# Tuning a minibinder against the baseplate subunit TssE

The target was TssE, a type VI secretion system baseplate subunit from Desulfobotulus: MALFRKFSRAPGSLSEEQQEIKDIVEHLNAILNTKKHYGSPLGNLGMEDLSHYRSKAAIGNIIMEEIRYNIENFEPRLEIVSIEHLEKETPMHLFFRLSCRLLGRSQEMEVVFDSASSFFRLNQAGR

The starting design was an 87-residue minibinder: MSLEEIERILRRREKPSFSLLGRYDPRRDIITFYLPRKDGRAVLINIKPTEDVERALARIAEGGVRLTEEELEAIREAVREVQAALQ

Here is the predicted structure of the unmutated complex.
Amino acid sequence: MALFRKFSRAPGSLSEEQQEIKDIVEHLNAILNTKKHYGSPLGNLGMEDLSHYRSKAAIGNIIMEEIRYNIENFEPRLEIVSIEHLEKETPMHLFFRLSCRLLGRSQEMEVVFDSASSFFRLNQAGR
Amino acid sequence: MSLEEIERILRRREKPSFSLLGRYDPRRDIITFYLPRKDGRAVLINIKPTEDVERALARIAEGGVRLTEEELEAIREAVREVQAALQ
Repeated sequence: MALFRKFSRAPGSLSEEQQEIKDIVEHLNAILNTKKHYGSPLGNLGMEDLSHYRSKAAIGNIIMEEIRYNIENFEPRLEIVSIEHLEKETPMHLFFRLSCRLLGRSQEMEVVFDSASSFFRLNQAGR
Repeated sequence: MSLEEIERILRRREKPSFSLLGRYDPRRDIITFYLPRKDGRAVLINIKPTEDVERALARIAEGGVRLTEEELEAIREAVREVQAALQ
């Protein structure tokens, strides 16, 4: 039991650059999980309701364009290089590789859409 | 005057084995290409006309996007034509 309590860990501290990257990724995650609604001063912010589309390919293409639009208009610190809809054998999830530049560095993120919950997750490589 | 020509350049990229759809955003100075695949999935690619096209293509490849030689050449042609139209 006592061996699980270490007095300190180095991973609790981030450089200013690492903290800004974390903040940008958290902001993008929030944007992706915001639904568009008219009447807001930021009426184009967020993602369209996808419930009426018929196919994963169609849904994927819409998600890709919505990601591009939201980053370029609401998180412009991310500079998109490419977005690829990945082929994965999962019935309820769509996967995208987002390749971008962030603070002058190349960054790669995986965007996962869960069609059952209509929720997005962002996964960043730990390197 | 150049924007109509750029849109014409980018929309004309039909090839026998693939389609290359492009769009230019003059506010951001970015060309966006869309490449539909046979299974209906697409790839989105951004290229700045002010950047050397070979550097841009290398960066895209580093991101894991695989393009055929025909697709690469079509993108090069389109970017170079847009560059010329912007001069």

The site combined a target helix, running from Ala57 to Asn73, with a neighboring strand from Glu79 to His85 and the loop just beyond. The binder laid its fourth strand alongside that target strand, pairing backbone to backbone, while its other strands faced the helix. Its second helix sat near the target's Val81 and Arg101.

All the structures and binding outcomes here came from prediction, and none was measured. Each mutant was compared with the reference, meaning the best design up to that point, and its substitutions were kept only if it did better.

## The binder's sheet and the helix behind it

The first mutant combined Asn46Lys and Lys48Arg, which the prediction suggested may render the binder far less potent than the reference. The binder's Asn46, on the pairing strand, had hydrogen-bonded to the target's Glu72 and the backbone of Ile80, while its own backbone paired with Val81. In the following loop, Lys48 had formed a salt bridge with the target's Glu79. The mutant could not be placed reliably. Lysine cannot reproduce asparagine's short amide, a plausible cause, although the substitutions were not tested separately.

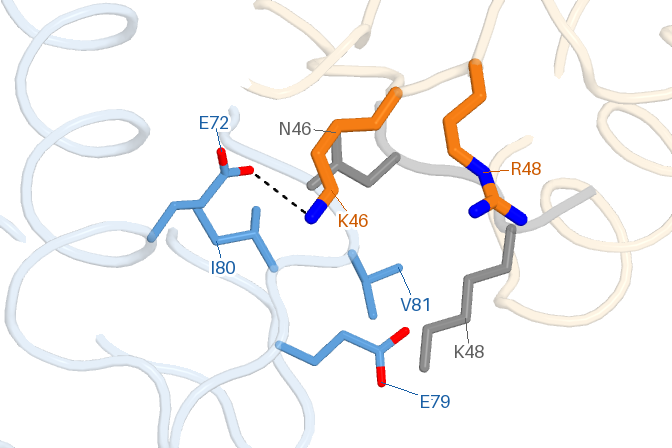
Asn46Lys and Lys48Arg near the target's Glu72, Glu79, Ile80 and Val81, with old side chains in gray, new ones in orange and target residues in blue. Dashes in these pictures mark polar contacts in a single prediction; the text counts only contacts that most of the models share.

With Tyr34Phe, predicted binding came out much weaker than for the reference. Tyr34, on the binder's third strand, had hydrogen-bonded to Glu65 on the target helix, and no convincing complex formed without it. Phenylalanine lacks only the hydroxyl, which suggested that this group was an important anchor.

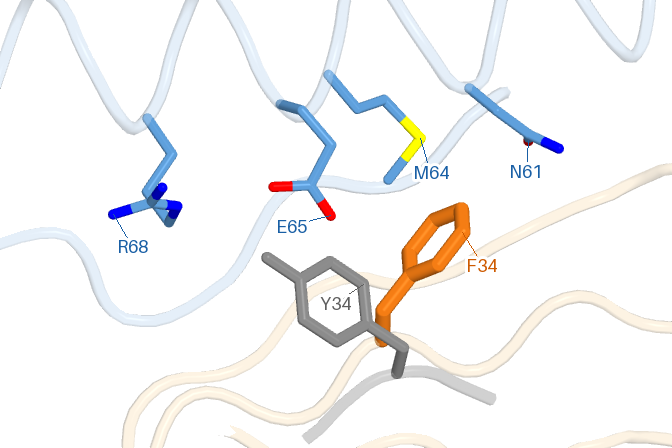
Tyr34Phe beside the target's Asn61, Met64, Glu65 and Arg68.

Were Ile60Tyr adopted, the target would be expected to be held far more weakly. Ile60, on the binder's second helix, had only grazed the target's Val81. The mutant found no dependable binding position, perhaps because there was too little room for an aromatic ring.

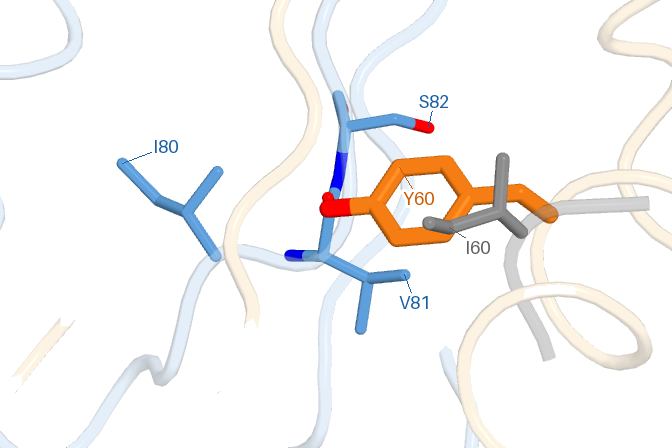
Ile60Tyr, overlaid on the earlier design's pose, near the target's Ile80, Val81 and Ser82.

## The rim near Glu72 and Val81

Engineered into the reference, Arg28Gln roughly preserved predicted binding. The binder's loop residue Arg28 had rested against the target's Glu72, formed a salt bridge with it and hydrogen-bonded to Asn73. Glutamine still leaned on Glu72 and bonded to its backbone, so a positive charge seemed dispensable here. With no clear gain, arginine stayed.

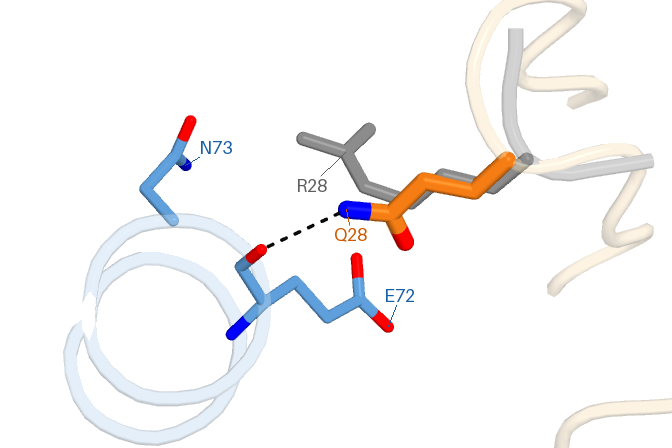
Arg28Gln next to the target's Glu72 and Asn73.

Ile60Val, at the margin of the binding region, favored binding in the model and became the new reference. Valine brushed the target's Val81 just as isoleucine had. Elsewhere, the binder's Arg41 settled against the target's Ala57 and left Leu86, while hydrogen bonds from the binder's Arg28 to Asn73 and Ala42 to His85 disappeared. These shifts did not clearly explain the gain, though a preference for a compact side chain would fit both valine and tyrosine.

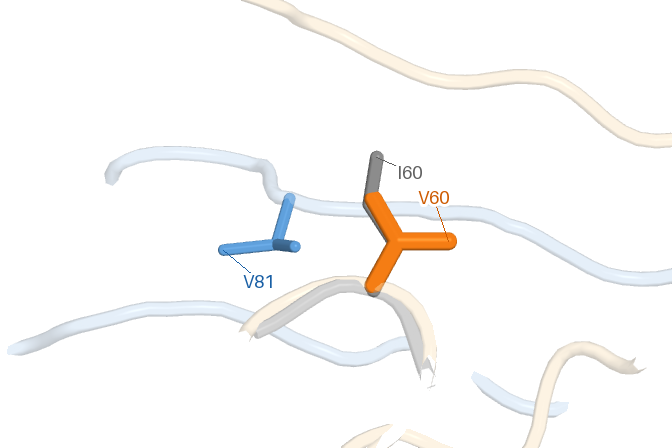
Ile60Val beside the target's Val81.

## Along the pairing strand

The short version for Arg41Gln: binding was predicted to be much worse. Arg41, near the start of the binder's pairing strand, had lain against the target's Ala57, His85 and Glu87, bonding to the His85 backbone and forming a salt bridge with Glu87. The mutant had no trustworthy docked structure. Glutamine is shorter and neutral, so it probably lacked both the reach and the charge.

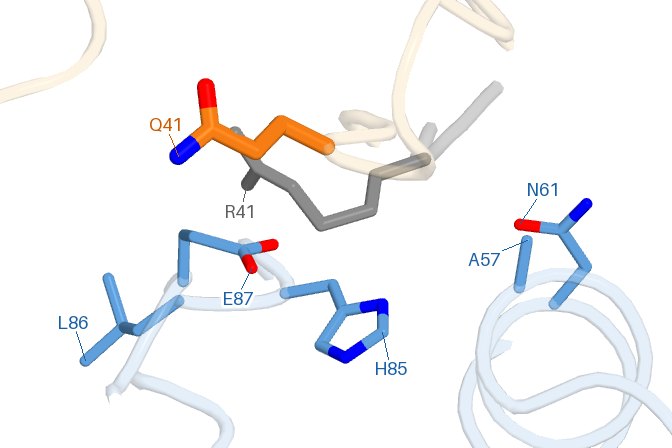
Arg41Gln among the target's Ala57, Asn61, His85, Leu86 and Glu87.

Gly40Met, according to the model, may render the binder less potent than the reference. The backbone of the binder's Gly40 had hydrogen-bonded to the target's Asn61, whereas methionine made no lasting contact. Next door, Arg41 lost its hold on Ala57 and the His85 backbone but gained a salt bridge with the target's Glu84, and Ala42 paired with His85 again. Adding a side chain apparently rearranged this end of the strand unfavorably.

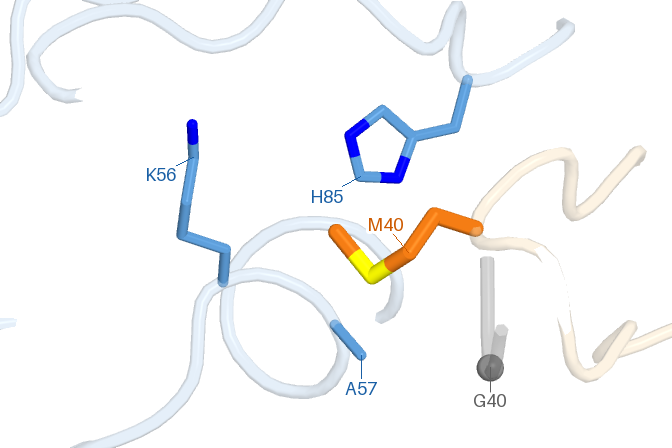
Gly40Met near the target's Lys56, Ala57 and His85, with the old binder overlaid on the new pose.

With Asn46Ile and Lys48Tyr together, computed binding came out far weaker. The binder's Asn46 had been bonded to the target backbone at Ile80 and Val81, and Lys48 had paired with Glu79. No reliable complex emerged. Isoleucine has no hydrogen-bonding side chain and tyrosine has no charge, so either loss could have been responsible.

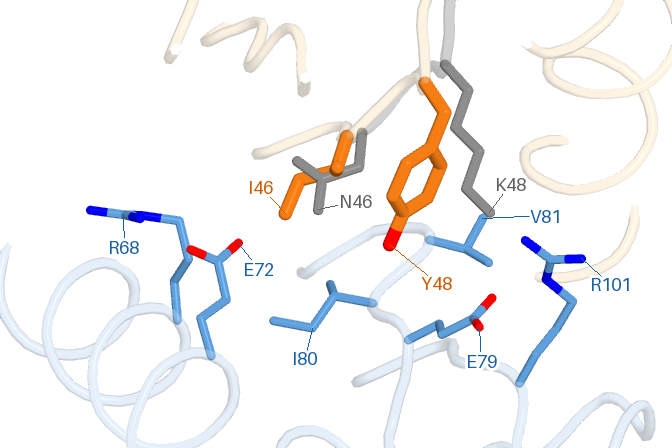
Asn46Ile and Lys48Tyr near the target's Glu72, Glu79, Ile80, Val81 and Arg101.

Had Ala42Val and Asn46Gln been adopted, the predicted hold on the target would have been much looser. Both sat on the binder's pairing strand, where Ala42 had bonded through its backbone to the target's Asn61 and Asn46 had engaged Ile80 and Val81. The model could not settle on a placement. Valine may have crowded the interface, or glutamine's extra carbon may have carried the amide past its partner.

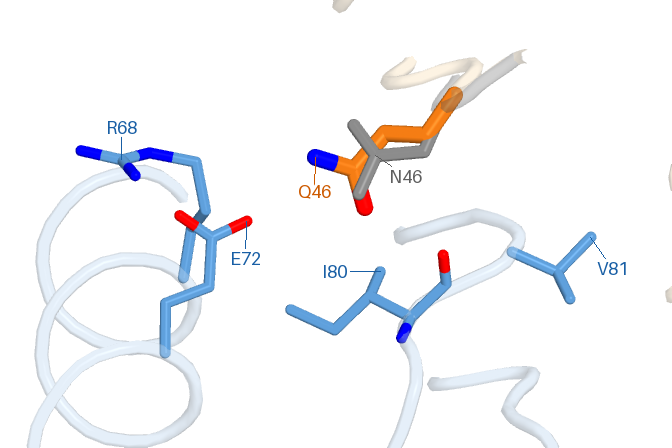
Asn46Gln, overlaid on the earlier design's pose, near the target's Arg68, Glu72, Ile80 and Val81.

Introduced into the reference, Leu44Arg sharply loosened modelled binding. The binder's Leu44 had nestled among the target's Met64, Arg68 and Ile83, while pairing its backbone with Ile83. The mutant did not dock convincingly. Arginine would put a bulky, charged group into a largely greasy patch beside another arginine, a likely mismatch.

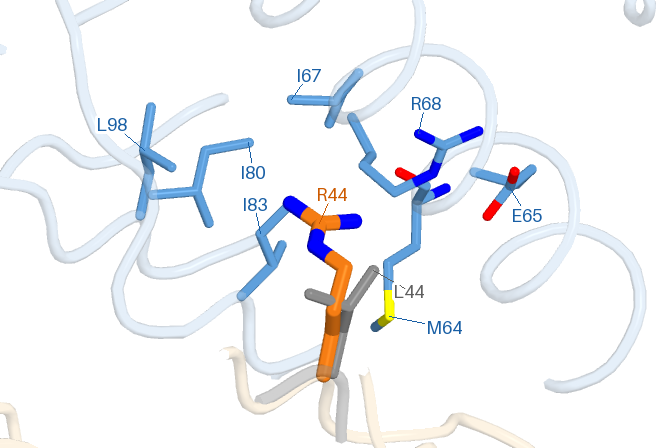
Leu44Arg, overlaid on the earlier design's pose, among target residues including Met64, Arg68, Ile80 and Ile83.

## Charges and side chains flanking the strand pair

Arg37Gln, on the binder's third strand, strongly disfavored binding in the prediction. Neither arginine nor glutamine kept a steady contact with the target, so the contacts offered no explanation.

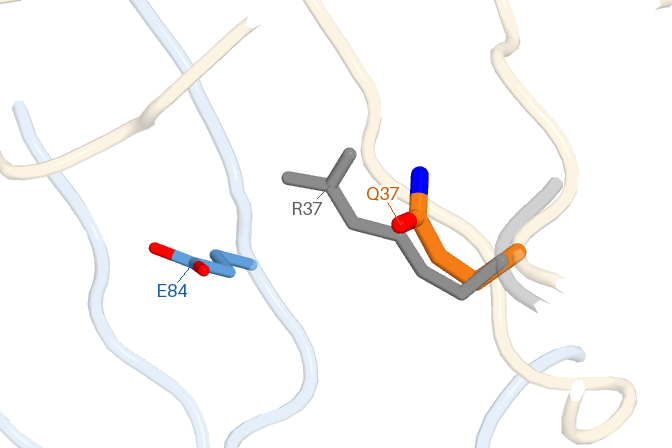
Arg37Gln with the target's Glu84.

For Arg28Glu, the forecast in short was much worse binding. The binder's Arg28 had lain against the target's Glu72 in a salt bridge. Glutamate made no lasting contact, and a regained hydrogen bond from the binder's Asn46 to Glu72 did not compensate. Since neutral glutamine had been tolerated, repulsion between the acids seemed a likelier cause than the missing salt bridge.

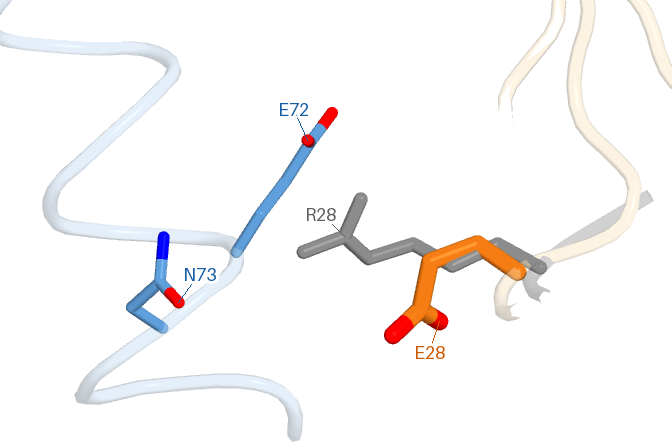
Arg28Glu beside the target's Glu72 and Asn73.

Arg41Glu was predicted to render the binder far less potent. The binder's Arg41 had spanned the target's Ala57, His85 and Glu87, and with glutamate no credible complex remained. As with glutamine, reach and positive charge were gone, and this time an acid would also face Glu87.

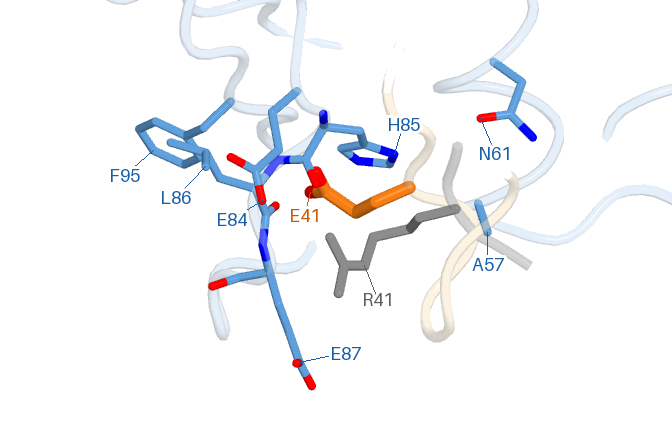
Arg41Glu, overlaid on the earlier design's pose, near target residues including Ala57, Glu84, His85 and Glu87.

With Val43Gly, expected binding came out well below that of the reference. Val43, on the binder's pairing strand, had pressed against the target's Glu84, and the mutant's position was left uncertain. Valine favors strand geometry while glycine is very flexible, so the substitution may have cost both a contact and a well-ordered strand.

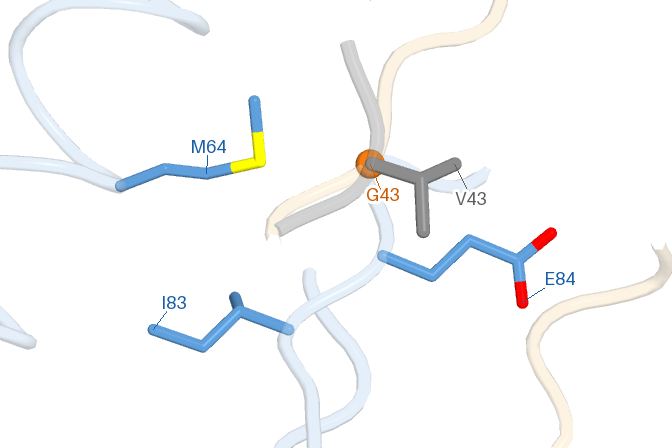
Val43Gly near the target's Met64, Ile83 and Glu84.

With Asp39Arg and Arg59Glu adopted, the target was predicted to be held more tightly, and this mutant became the reference. The binder's loop residue Asp39 had sat near the target's Glu87, and its helix residue Arg59 against the target's Arg101, like charge facing like in both cases. Arg39 now only skimmed Ala57, while Glu59 rested on Val81 and Arg101 and formed a salt bridge with the latter.

Elsewhere, the binder's Tyr34 closed in on the target's Glu65, Ala42 regained its pairing with His85, and Lys48 came near Arg101. The binder's backbone bonds to Asn61 were lost, as was Arg41's contact with Ala57. Relief of charge repulsion plausibly drove the gain, but neither substitution could be credited alone.

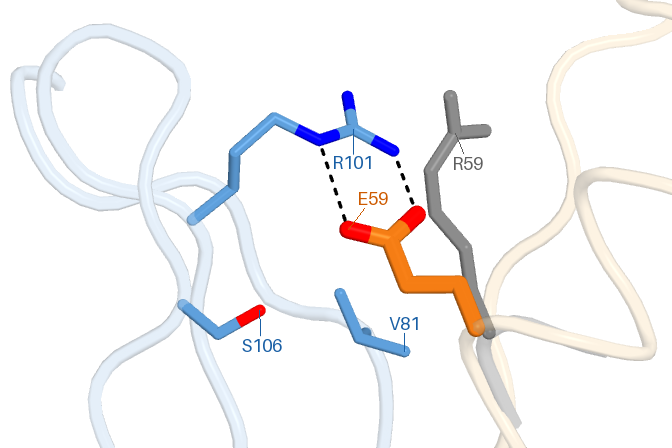
Arg59Glu beside the target's Val81, Arg101 and Ser106.

## The periphery and the center of the site

Built into this reference, Arg28Lys with Val60Met greatly loosened predicted binding. The binder's Arg28 had lain on the target's Glu72 and bonded to its backbone, and Val60 had lightly touched Val81. No reliable arrangement was found for the mutant. Methionine might have been too large, echoing tyrosine, but lysine could also have been at fault.

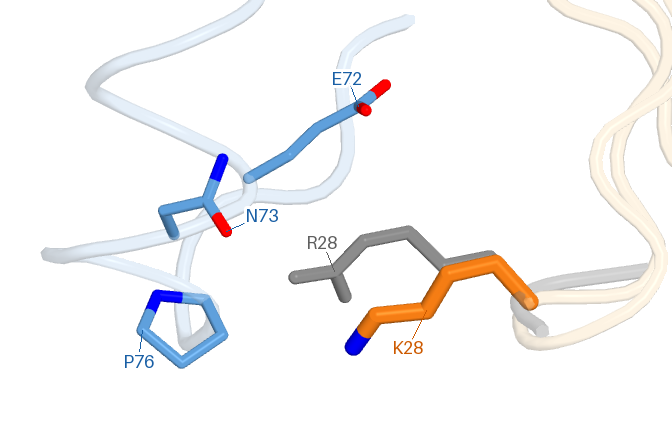
Arg28Lys, overlaid on the earlier design's pose, near the target's Glu72, Asn73 and Pro76.

Leu21Lys and Ile45Val together had a roughly neutral influence on computed binding and were not kept. Position 21, on the binder's second strand, had no steady target contact before or after. Position 45, on the pairing strand, grazed the target's Val81 and Ser82 with either side chain. The binder's Arg41 lost its bond to the His85 backbone at little apparent cost.

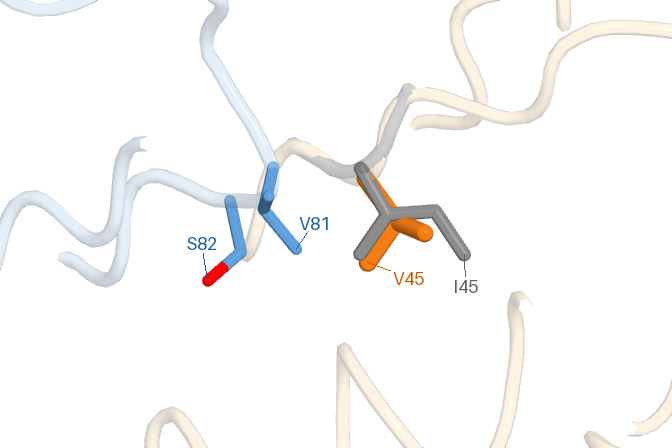
Ile45Val next to the target's Val81 and Ser82.

The predicted verdict on Lys38Arg was little or no change, so the reference stood. Lys38, on the binder's third strand, had made no lasting target contact. Arginine kept the charge and just reached the target's Glu87, evidently too lightly to matter.

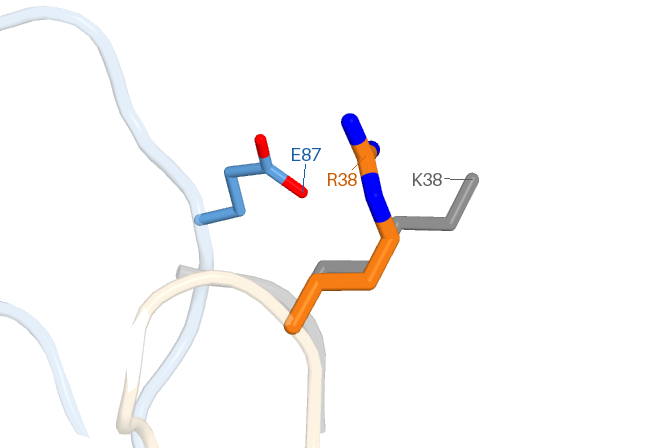
Lys38Arg near the target's Glu87.

Leu44Phe, by the model's estimate, may render the binder much less potent. The binder's Leu44 had fitted among the target's Met64, Arg68 and Ile83, and the mutant gave no dependable complex. Phenylalanine is hydrophobic too, so this result, alongside arginine's, suggested that the space was sized for leucine.

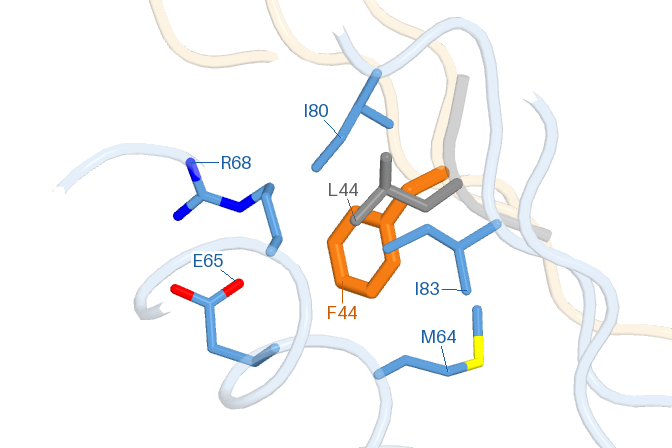
Leu44Phe among the target's Met64, Glu65, Arg68, Ile80 and Ile83.

## What TssE asked of a binder

The best design carried Asp39Arg, Arg59Glu and Ile60Val. Its interface was modelled with confidence, and its predicted binding was far better than that of the starting design.

Its sequence was: MSLEEIERILRRREKPSFSLLGRYDPRRDIITFYLPRKRGRAVLINIKPTEDVERALAEVAEGGVRLTEEELEAIREAVREVQAALQ

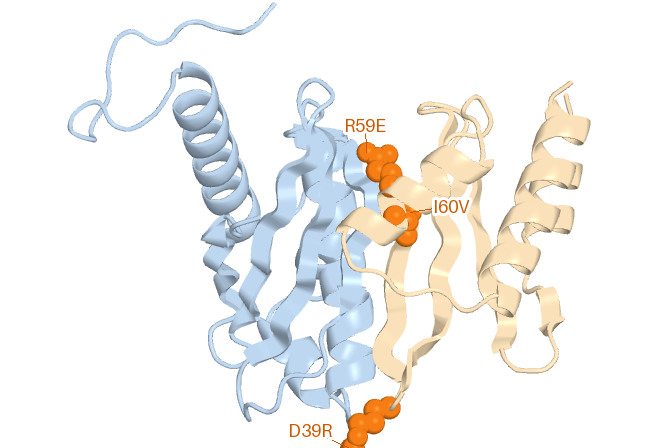
The whole final complex, with the target in pale blue, the binder in pale orange and side chains that differ from the start as orange spheres.

The predictions favored a binder strand paired with the target's Val81, Ile83 and His85. Along it, they favored a long, positive Arg41 reaching the target's Glu87, a strand-forming Val43 against Glu84, and a snug Leu44 among Met64, Arg68 and Ile83. The short amide of Asn46 also looked valuable, though it was only ever changed alongside another residue. Beside the strand, the binder's Tyr34 appeared to need its hydroxyl for the target's Glu65.

Around that core, the predictions favored a compact valine at binder position 60, glycine at 40 and, for unclear reasons, arginine at 37. They also favored Arg39 and Glu59 as a pair, with Glu59 joining the binder's Glu51 in salt bridges to the target's Arg101. Position 28 accepted arginine or glutamine. The changes to avoid were an acid facing the target's Glu72 or Glu87, extra bulk at binder positions 44 and 60, and glycine in place of Val43.